# Shaping an antibody Fv against a DUF1330 domain-containing protein

The target, a DUF1330 domain-containing protein: MSEPSPIVHSAEDPIEHPAANGAAATGGPAIELCCLLRARPGAEAAMTAYEDAVLPLIAEHGGEIVSRAIGDGADGQPHEVHTYRFPGQAAIDAYMADPRRTARTEERDRTVASTVLFPVRLA

The starting Fv, its heavy (HC) and light (LC) chains each numbered sequentially: VH: QVQLVQSGAEVKKPGASVKVSCKAFGYRFETSAIHWVRQAPGQGLEWVGWIFIFINWTRYAQKFQGRVTMTRDTSISTAYMELSRLRSDDTAVYYCARSDNFDTGSYMDYWGQGTMVTVSS VL: DIQMTQSPSSVSASVGDRVTIACQASQSIEEDLNWYQQRPGKAPQLLIYKASTLQSGVPSRFSGSGSGTDFTLTINSLQPEDFATYYCQQSYSPPLTFGGGTKLEIK

This is the structural model for those sequences.
């Protein structure tokens, strides 16, 4: 699947807000993402536990989990579907580099079979 | 047409660093991964790591962990691999290769021409 | 790490021959196996991905099969341009690993 660049400018760009404590804007448009996860066979609960541990770190870097759906993976469907909003690339970089996340790399390898990640516009 | 064009050959002394570039043409650079694969003279292929461009996510083979850094500059559609504390057994051709994804089931469908890095005292 | 064992390490064959190259993984990799061709002095080129899917532009004389731990690349009716080194590569789990290669030489 070839998707356009994650930096797609939307007609619904964020409404300008009054600055509070100098943190009202982070520069550039927000980045909105969809993530589809498939667990390795027999590791479905373990993948959910892995995600339980790393997803809360997103908020510590200024991101937001807009939705998290957990299914049974039937008929080739993903086991988890997430949507996220980040204020910019720097927040994504910080989350991805967080030592609490990277320390769990082997756990991710044992539980996550595939990850599909692409830019979206969240309506 | 997809094309990856790499920087020119390098000759280095042990202990130095090298930074190889890989410029992408003909596709959406941001939504892909770049793998780095090396080949010592007369030897097989060895995976060094990948960078998923979109979210700046890297993964390195353990033997290179701590010595390799993969980066990118999306404004010029260019990926980089820097290898530090070079040894003679780092002498190899270093290839960049594109994939649509970085995870399970990925495949390297377009390759750069290779960059020869020679490490000699 | 998943080790990939290729056999034979080299084979001599004539134009028109059928050649089979084997690749074995140290654990199941399902169908996450790719094949590459490397001509002398050139970068590798993808031939087959997901064990059996031909990359666009690859001649139909190439085919791949297998799942789990045992995989084969078959070349029917060899052409002069097929004399090259062939590598299998697993994409099931990092680190990604290649087989040792099979050099196909003209007899």
């Amino acid at each position: 699947m070839s998707e356009p660049s994650p930096i797609v400018h939307s007609a619904e760009d964020p409404i300008e807000h009054p600055a509070a404590n100098g943190a009202a804007a982070t520069g550039g448009p927000a980045i909105e993402l969809c993530c589809l996860l498939r667990a390795r066979p027999g590791a479905e609960a373990a993948m959910t536990a892995y995600e339980d541990a790393v997803l809360p770190l997103i908020a510590e870097h200024g991101g937001e989990i807009v939705s998290r759906a957990i299914g049974d993976g039937a008929d080739g469907q993903p086991h988890e579907v997430h949507t996220y909003r980040f204020p910019g690339q720097a927040a994504i970089d910080a989350y991805m580099a967080d030592p609490r996340r990277t320390a769990r790399t082997e756990e991710r390898d044992r539980t996550v079979a595939s990850t599909v990640l692409f830019p979206v516009r969240l309506a | 047409q997809v094309q990856l064009v790499q920087s020119g050959a390098e000759v280095k002394k042990p202990g130095a660093s090298v930074k190889v570039s890989c410029k992408a043409f003909g596709y959406r650079f941001e939504t892909s991964a770049i793998h780095w694969v090396r080949q010592a003279p007369g030897q097989g292929l060895e995976w060094v790591g990948w960078i998923f461009i979109f979210i700046n996510w890297t993964r390195y083979a353990q033997k290179f962990q701590g010595r390799v850094t993969m980066t990118r500059d999306t404004s010029i559609s260019t990926a980089y691999m820097e290898l530090s504390r070079l040894r003679s057994d780092d002498t190899a051709v270093y290839y960049c290769a594109r994939s649509d994804n970085f995870d399970t089931g990925s495949y390297m469908d377009y390759w750069g021409q290779g960059t020869m890095v020679t490490v000699s005292s | 790490d998943i080790q990939m064992t290729q056999s034979p390490s080299s084979v001599s064959a004539s134009v028109g021959d059928r050649v089979t190259i084997a690749c074995q993984a140290s654990q199941s990799i399902e169908e996450d196996l790719n094949w590459y061709q490397q001509r002398p002095g050139k970068a590798p080129q993808l031939l087959i991905y997901k064990a059996s899917t031909l990359q666009s532009g690859v001649p139909s004389r190439f085919s791949g099969s297998g799942s789990g731990t045992d995989f084969t690349l078959t070349i029917n009716s060899l052409q002069p341009e097929d004399f090259a080194t062939y590598y299998c590569q697993q994409s099931y789990s990092p680190p990604l690993t290649f087989g040792g290669g099979t050099k196909l030489e003209i007899k």

All structures and outcomes here are computed rather than measured, and real binding may differ.

## The heavy-chain loops at target Leu117 and Pro119

Does the HC Thr31→His mutant gain or lose affinity compared with the starting design?

Prediction: It gains affinity. In CDR-H1, threonine has no steady partner, whereas histidine rests against target Pro119, plausibly helped by its longer reach and flat ring. The pose shifts, bringing HC Phe102 against target Leu117 and Phe118 and HC Asp103 against target Val116, while hydrogen bonds to target Thr115 and Ala113 disappear. This mutant becomes the working design.

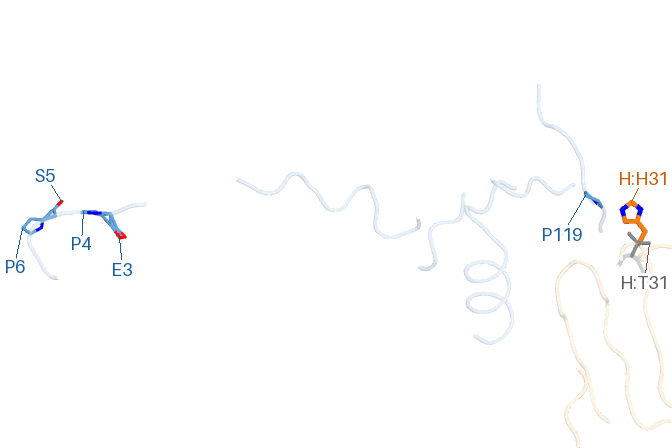
HC Thr31→His near target Pro119, with the old side chain gray, the new one orange and target residues blue. Throughout, dashed lines are the polar contacts of just the one model drawn; a bond that most other predictions lack is treated as absent in the text.

What happens to binding when the working design carries HC Ile55→Phe + HC Phe102→Tyr?

Prediction: Binding probably deteriorates sharply. In CDR-H2, Phe55 keeps the backbone hydrogen bond to target Gln89 and the contacts with Ile92 and Leu117, but trades Met96 for Leu33. In CDR-H3, Phe102 spans target Leu117, Phe118 and Pro119, while tyrosine meets only Phe118. Added bulk may disturb this hydrophobic fit, though neither mutation can be blamed alone.

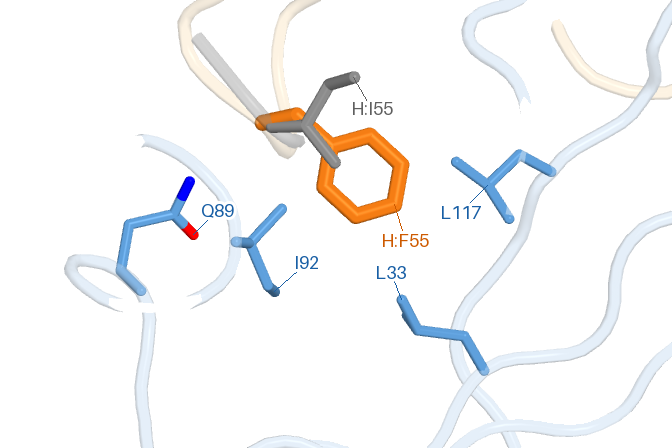
HC Ile55→Phe among target Leu33, Gln89, Ile92 and Leu117, with the old binder overlaid on the new pose.

Is the HC Ile55→Thr mutant likely to gain or lose affinity?

Prediction: It is likely to lose a great deal. Threonine still touches target Ile92 and Met96, but gives up Leu117, and the bond to Gln89 passes to HC Phe54. As the binder shifts, CDR-H3 loses contacts along target Val116 to Phe118, so the cost may extend well beyond the smaller side chain.

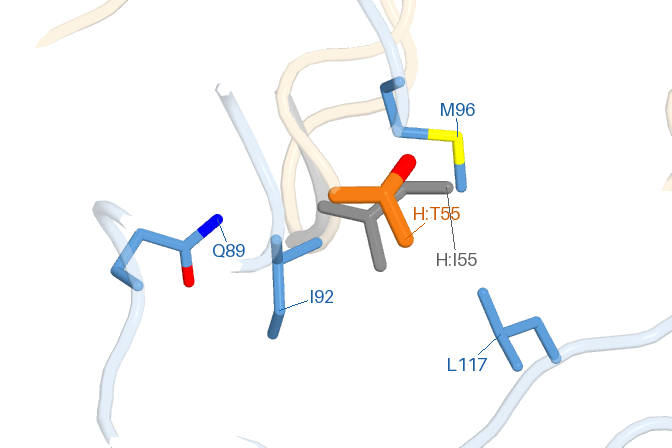
HC Ile55→Thr among target Gln89, Ile92, Met96 and Leu117, with the old binder overlaid on the new pose.

Does HC Ile55→Leu raise or lower affinity relative to the working design?

Prediction: It lowers affinity. Leucine retains target Met96 and Leu117 but loses Ile92 and the Gln89 hydrogen bond, while CDR-H3 slips from target Val116 and Phe118. Since leucine and isoleucine are isomers, shape seems to matter beyond hydrophobicity.

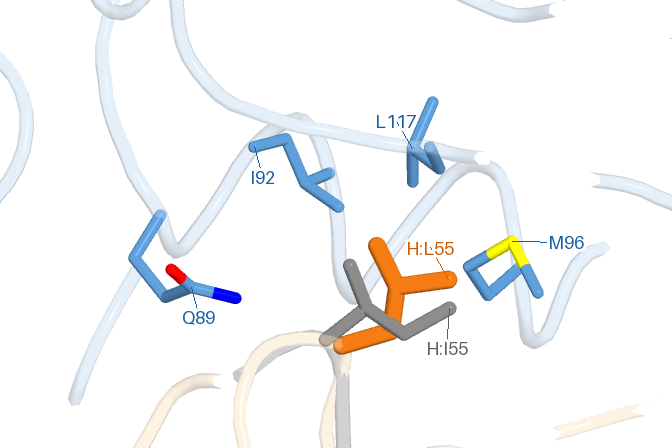
HC Ile55→Leu among target Gln89, Ile92, Met96 and Leu117, with the old binder overlaid on the new pose.

## Around target Asp109 and the neighboring strand

How does binding respond to HC Ile55→Leu + LC Ser93→Tyr?

Prediction: Binding probably deteriorates. HC Leu55 again gives up target Ile92 and Gln89. In CDR-L3, serine only grazes target Arg40 and Asp109, whereas tyrosine lies against both and reaches Arg110. CDR-H3 meanwhile trades contacts along target Val116 to Phe118 for Thr115. The added tyrosine does not rescue the leucine mutant.

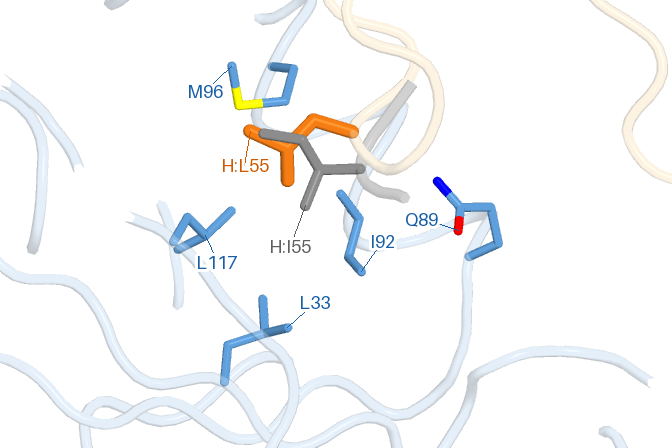
HC Ile55→Leu with target Leu33, Gln89, Ile92, Met96 and Leu117.

Would you expect HC Arg59→Tyr to gain or lose affinity?

Prediction: A large loss is likely. This CDR-H2 arginine forms a salt bridge with target Asp109, on a helix. Tyrosine hydrogen-bonds to that aspartate and touches target Thr105, but these neutral contacts apparently cannot replace the charge pair.

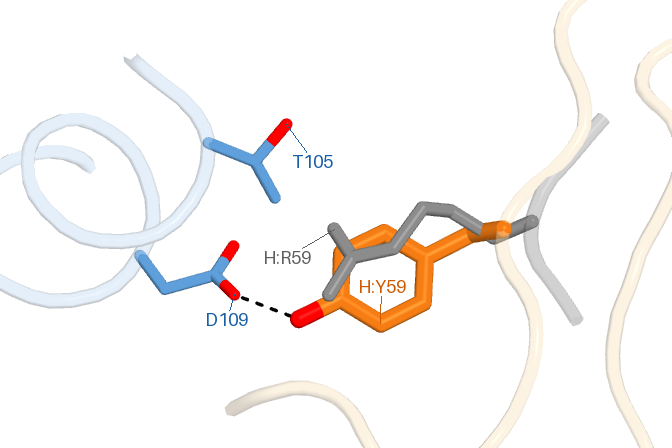
HC Arg59→Tyr beside target Thr105 and Asp109.

Does the HC Gly105→Arg + LC Ser93→Leu mutant gain or lose affinity?

Prediction: It gains affinity. Where glycine in CDR-H3 has no lasting contact, arginine lies along target Ala113 and Ser114. LC Leu93 turns serine's glancing touch on target Asp109 into a firmer contact. Both may fill unused space, and their contributions cannot be separated. Both join HC His31 in the working design.

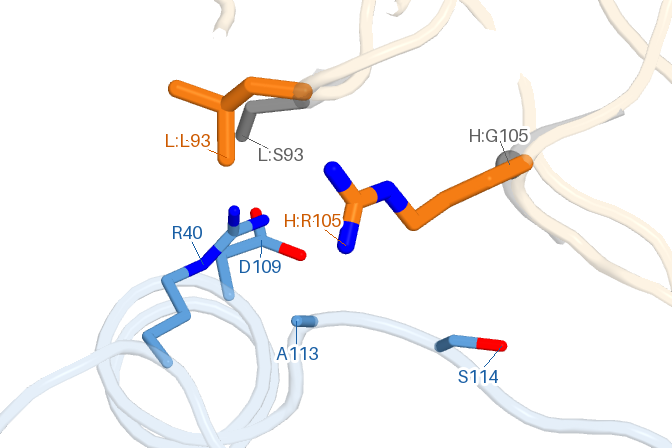
HC Gly105→Arg + LC Ser93→Leu with target Arg40, Asp109, Ala113 and Ser114.

What happens to binding with HC Trp57→Asp + HC Arg105→Leu?

Prediction: Binding probably weakens. The CDR-H2 tryptophan covers target Met96 and Arg108, while aspartate keeps only Met96. HC Leu105 merely brushes target Ala113 and leaves Ser114, and HC Thr104 loses a hydrogen bond to the target Thr115 backbone. Either shorter side chain could be responsible.

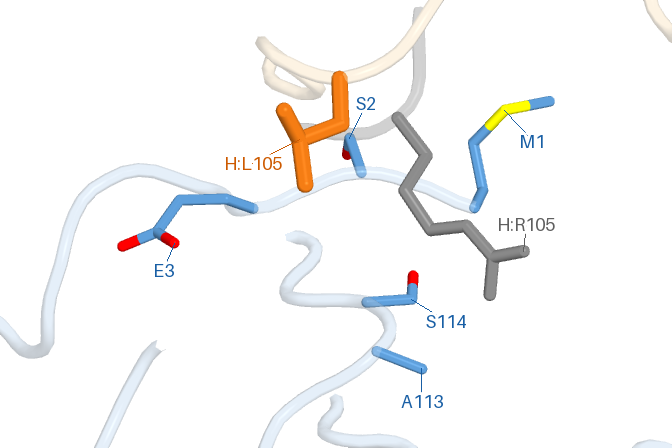
HC Arg105→Leu near target Ala113 and Ser114.

Is HC Thr104→His + LC Leu93→Arg likely to raise or lower affinity?

Prediction: It is likely to lower it. HC Thr104 nestles against target Thr115 and hydrogen-bonds to its backbone through both main chain and side chain. Histidine forfeits this for faint contacts nearby. LC Arg93 gives up leucine's contact with target Asp109 and puts positive charge near target Arg40. Lost bonds and repulsion could both contribute.

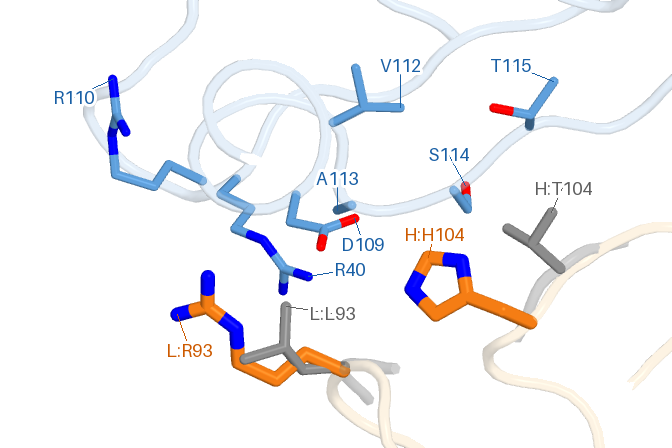
HC Thr104→His + LC Leu93→Arg with target Arg40, Asp109, Ala113 and Thr115.

## CDR-H2 and the target helices

Does the HC Trp57→Glu mutant gain or lose affinity compared with the working design?

Prediction: It loses affinity. Glutamate finds a salt bridge with target Arg101 but abandons Met96 and Arg108. The broad indole surface seems worth more here than the new charge pair.

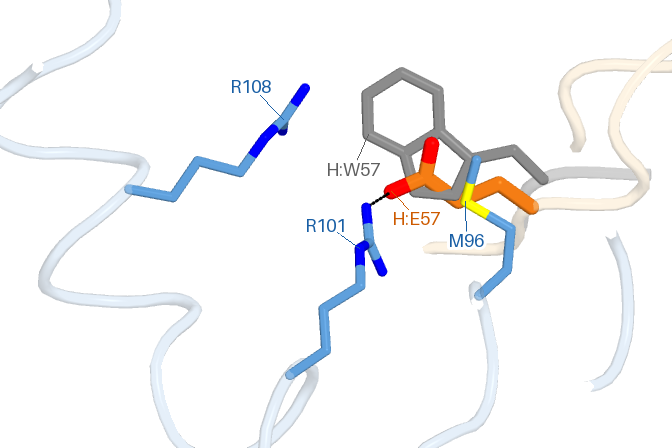
HC Trp57→Glu among target Met96, Arg101 and Arg108.

What does HC Ile55→Thr do to binding in the present working design?

Prediction: Binding probably improves. Isoleucine here touches target Ile92 and Leu117. In a shifted pose, threonine keeps Leu117, exchanges Ile92 for Leu33 and makes a backbone hydrogen bond to target Gln89. The same mutation is predicted to be very costly without HC Arg105 and LC Leu93, so perhaps that pair steadies the binder and lets the smaller residue settle differently. HC Thr55 enters the working design.

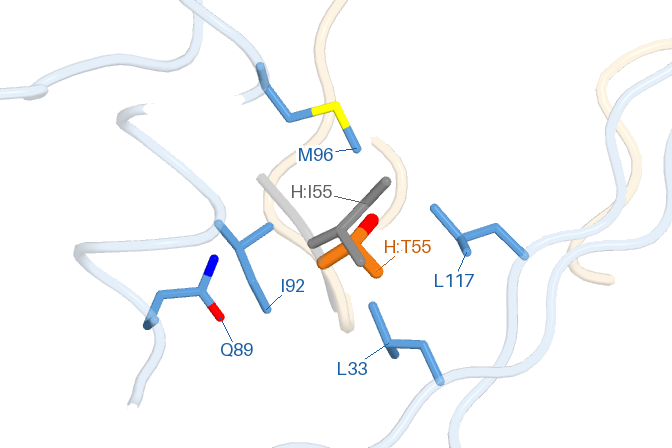
HC Ile55→Thr with target Leu33, Gln89, Ile92, Met96 and Leu117.

Is the HC Trp57→Tyr mutant likely to gain or lose affinity?

Prediction: It is likely to lose heavily. Tryptophan now reaches target Met96, Arg108 and Thr115, whereas tyrosine holds only Met96. The pose moves, and HC Thr104 no longer rests against target Thr115. A smaller aromatic ring apparently cannot span the helices and the strand.

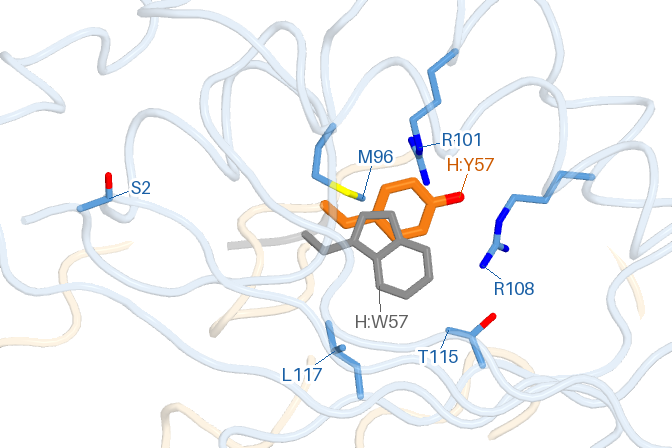
HC Trp57→Tyr near target Met96, Arg108 and Thr115.

Does HC Thr55→Lys raise or lower affinity?

Prediction: It lowers affinity greatly. Lysine touches target Met96 and Leu117, but loses Leu33 and its own bond to Gln89, and brings its charge close to target Arg108. HC Phe54 and HC Phe102 both leave target Pro119. Length and repulsion probably make lysine a poor fit for this largely hydrophobic site.

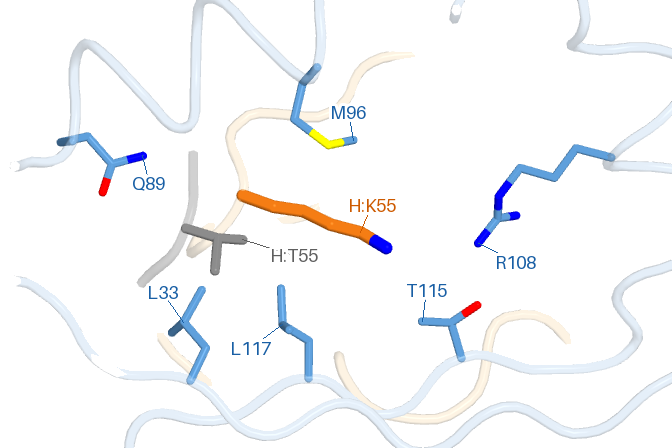
HC Thr55→Lys among target Leu33, Gln89, Met96, Arg108 and Leu117.

What happens to binding when the binder carries HC Arg59→Gly?

Prediction: Binding probably deteriorates severely. The salt bridge to target Asp109 vanishes, and glycine offers no steady contact in return, although LC Leu93 picks up target Arg40. With tyrosine also faring badly, the missing positive charge is the likely common cause.

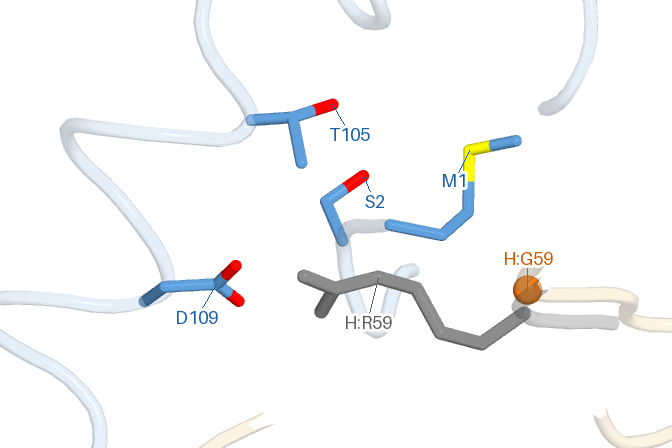
HC Arg59→Gly near target Thr105 and Asp109.

## CDR-H3 at target Val116

Would you expect the HC Asp103→Lys mutant to gain or lose affinity?

Prediction: A large loss is likely. Both residues touch target Val116, so their direct contacts do not explain it. The pose shifts, and HC Thr104 loses its close fit against target Thr115. HC Asp103 pairs with target Arg108 in the starting design, which hints that positive charge may be unwelcome nearby.

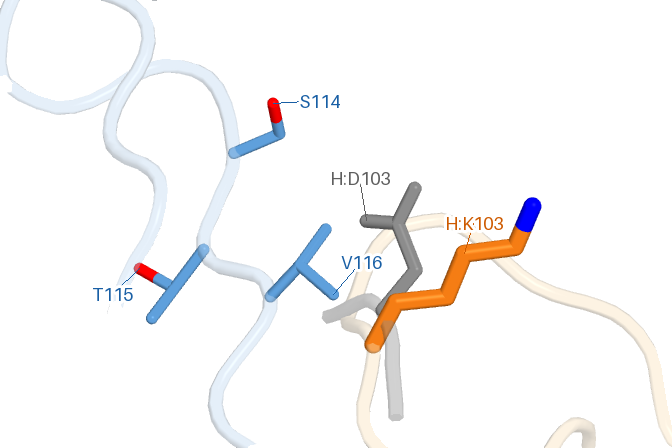
HC Asp103→Lys beside target Ser114, Thr115 and Val116.

## The interface as a whole

The best design overall carries HC Thr31→His + HC Ile55→Thr + HC Gly105→Arg + LC Ser93→Leu. It is predicted to bind far better than the start, with a confidently modelled interface.

Its sequence: VH: QVQLVQSGAEVKKPGASVKVSCKAFGYRFEHSAIHWVRQAPGQGLEWVGWIFIFTNWTRYAQKFQGRVTMTRDTSISTAYMELSRLRSDDTAVYYCARSDNFDTRSYMDYWGQGTMVTVSS VL: DIQMTQSPSSVSASVGDRVTIACQASQSIEEDLNWYQQRPGKAPQLLIYKASTLQSGVPSRFSGSGSGTDFTLTINSLQPEDFATYYCQQSYLPPLTFGGGTKLEIK

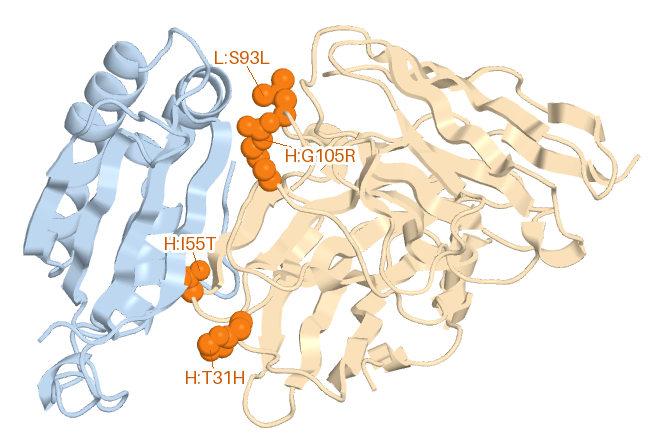
The final complex, with the target pale blue, the binder pale orange and side chains that differ from the start as orange spheres.

So what does this target want? In CDR-H2, the predictions favor tryptophan at HC 57, across target Met96, Arg108 and Thr115, and arginine at HC 59, paired with target Asp109. HC 55 does best with a compact, beta-branched residue: isoleucine originally, threonine once HC Arg105 and LC Leu93 are present.

Along the target strand, they favor phenylalanine at HC 102 over target Leu117 to Pro119, aspartate at HC 103, and a hydrogen-bonding threonine at HC 104, though HC 102 and HC 104 are varied only in double mutants. HC Arg105 and LC Leu93 help as a pair. HC His31 helps when introduced, although its contact with target Pro119 is not among the final ones. HC Phe54, HC Asn56 and LC Tyr92 also meet the target but remain untested.

The predictions argue against shrinking HC Trp57, neutralizing HC Arg59, and placing lysine at HC 55 or HC 103. They also caution against judging a mutation apart from the design that carries it.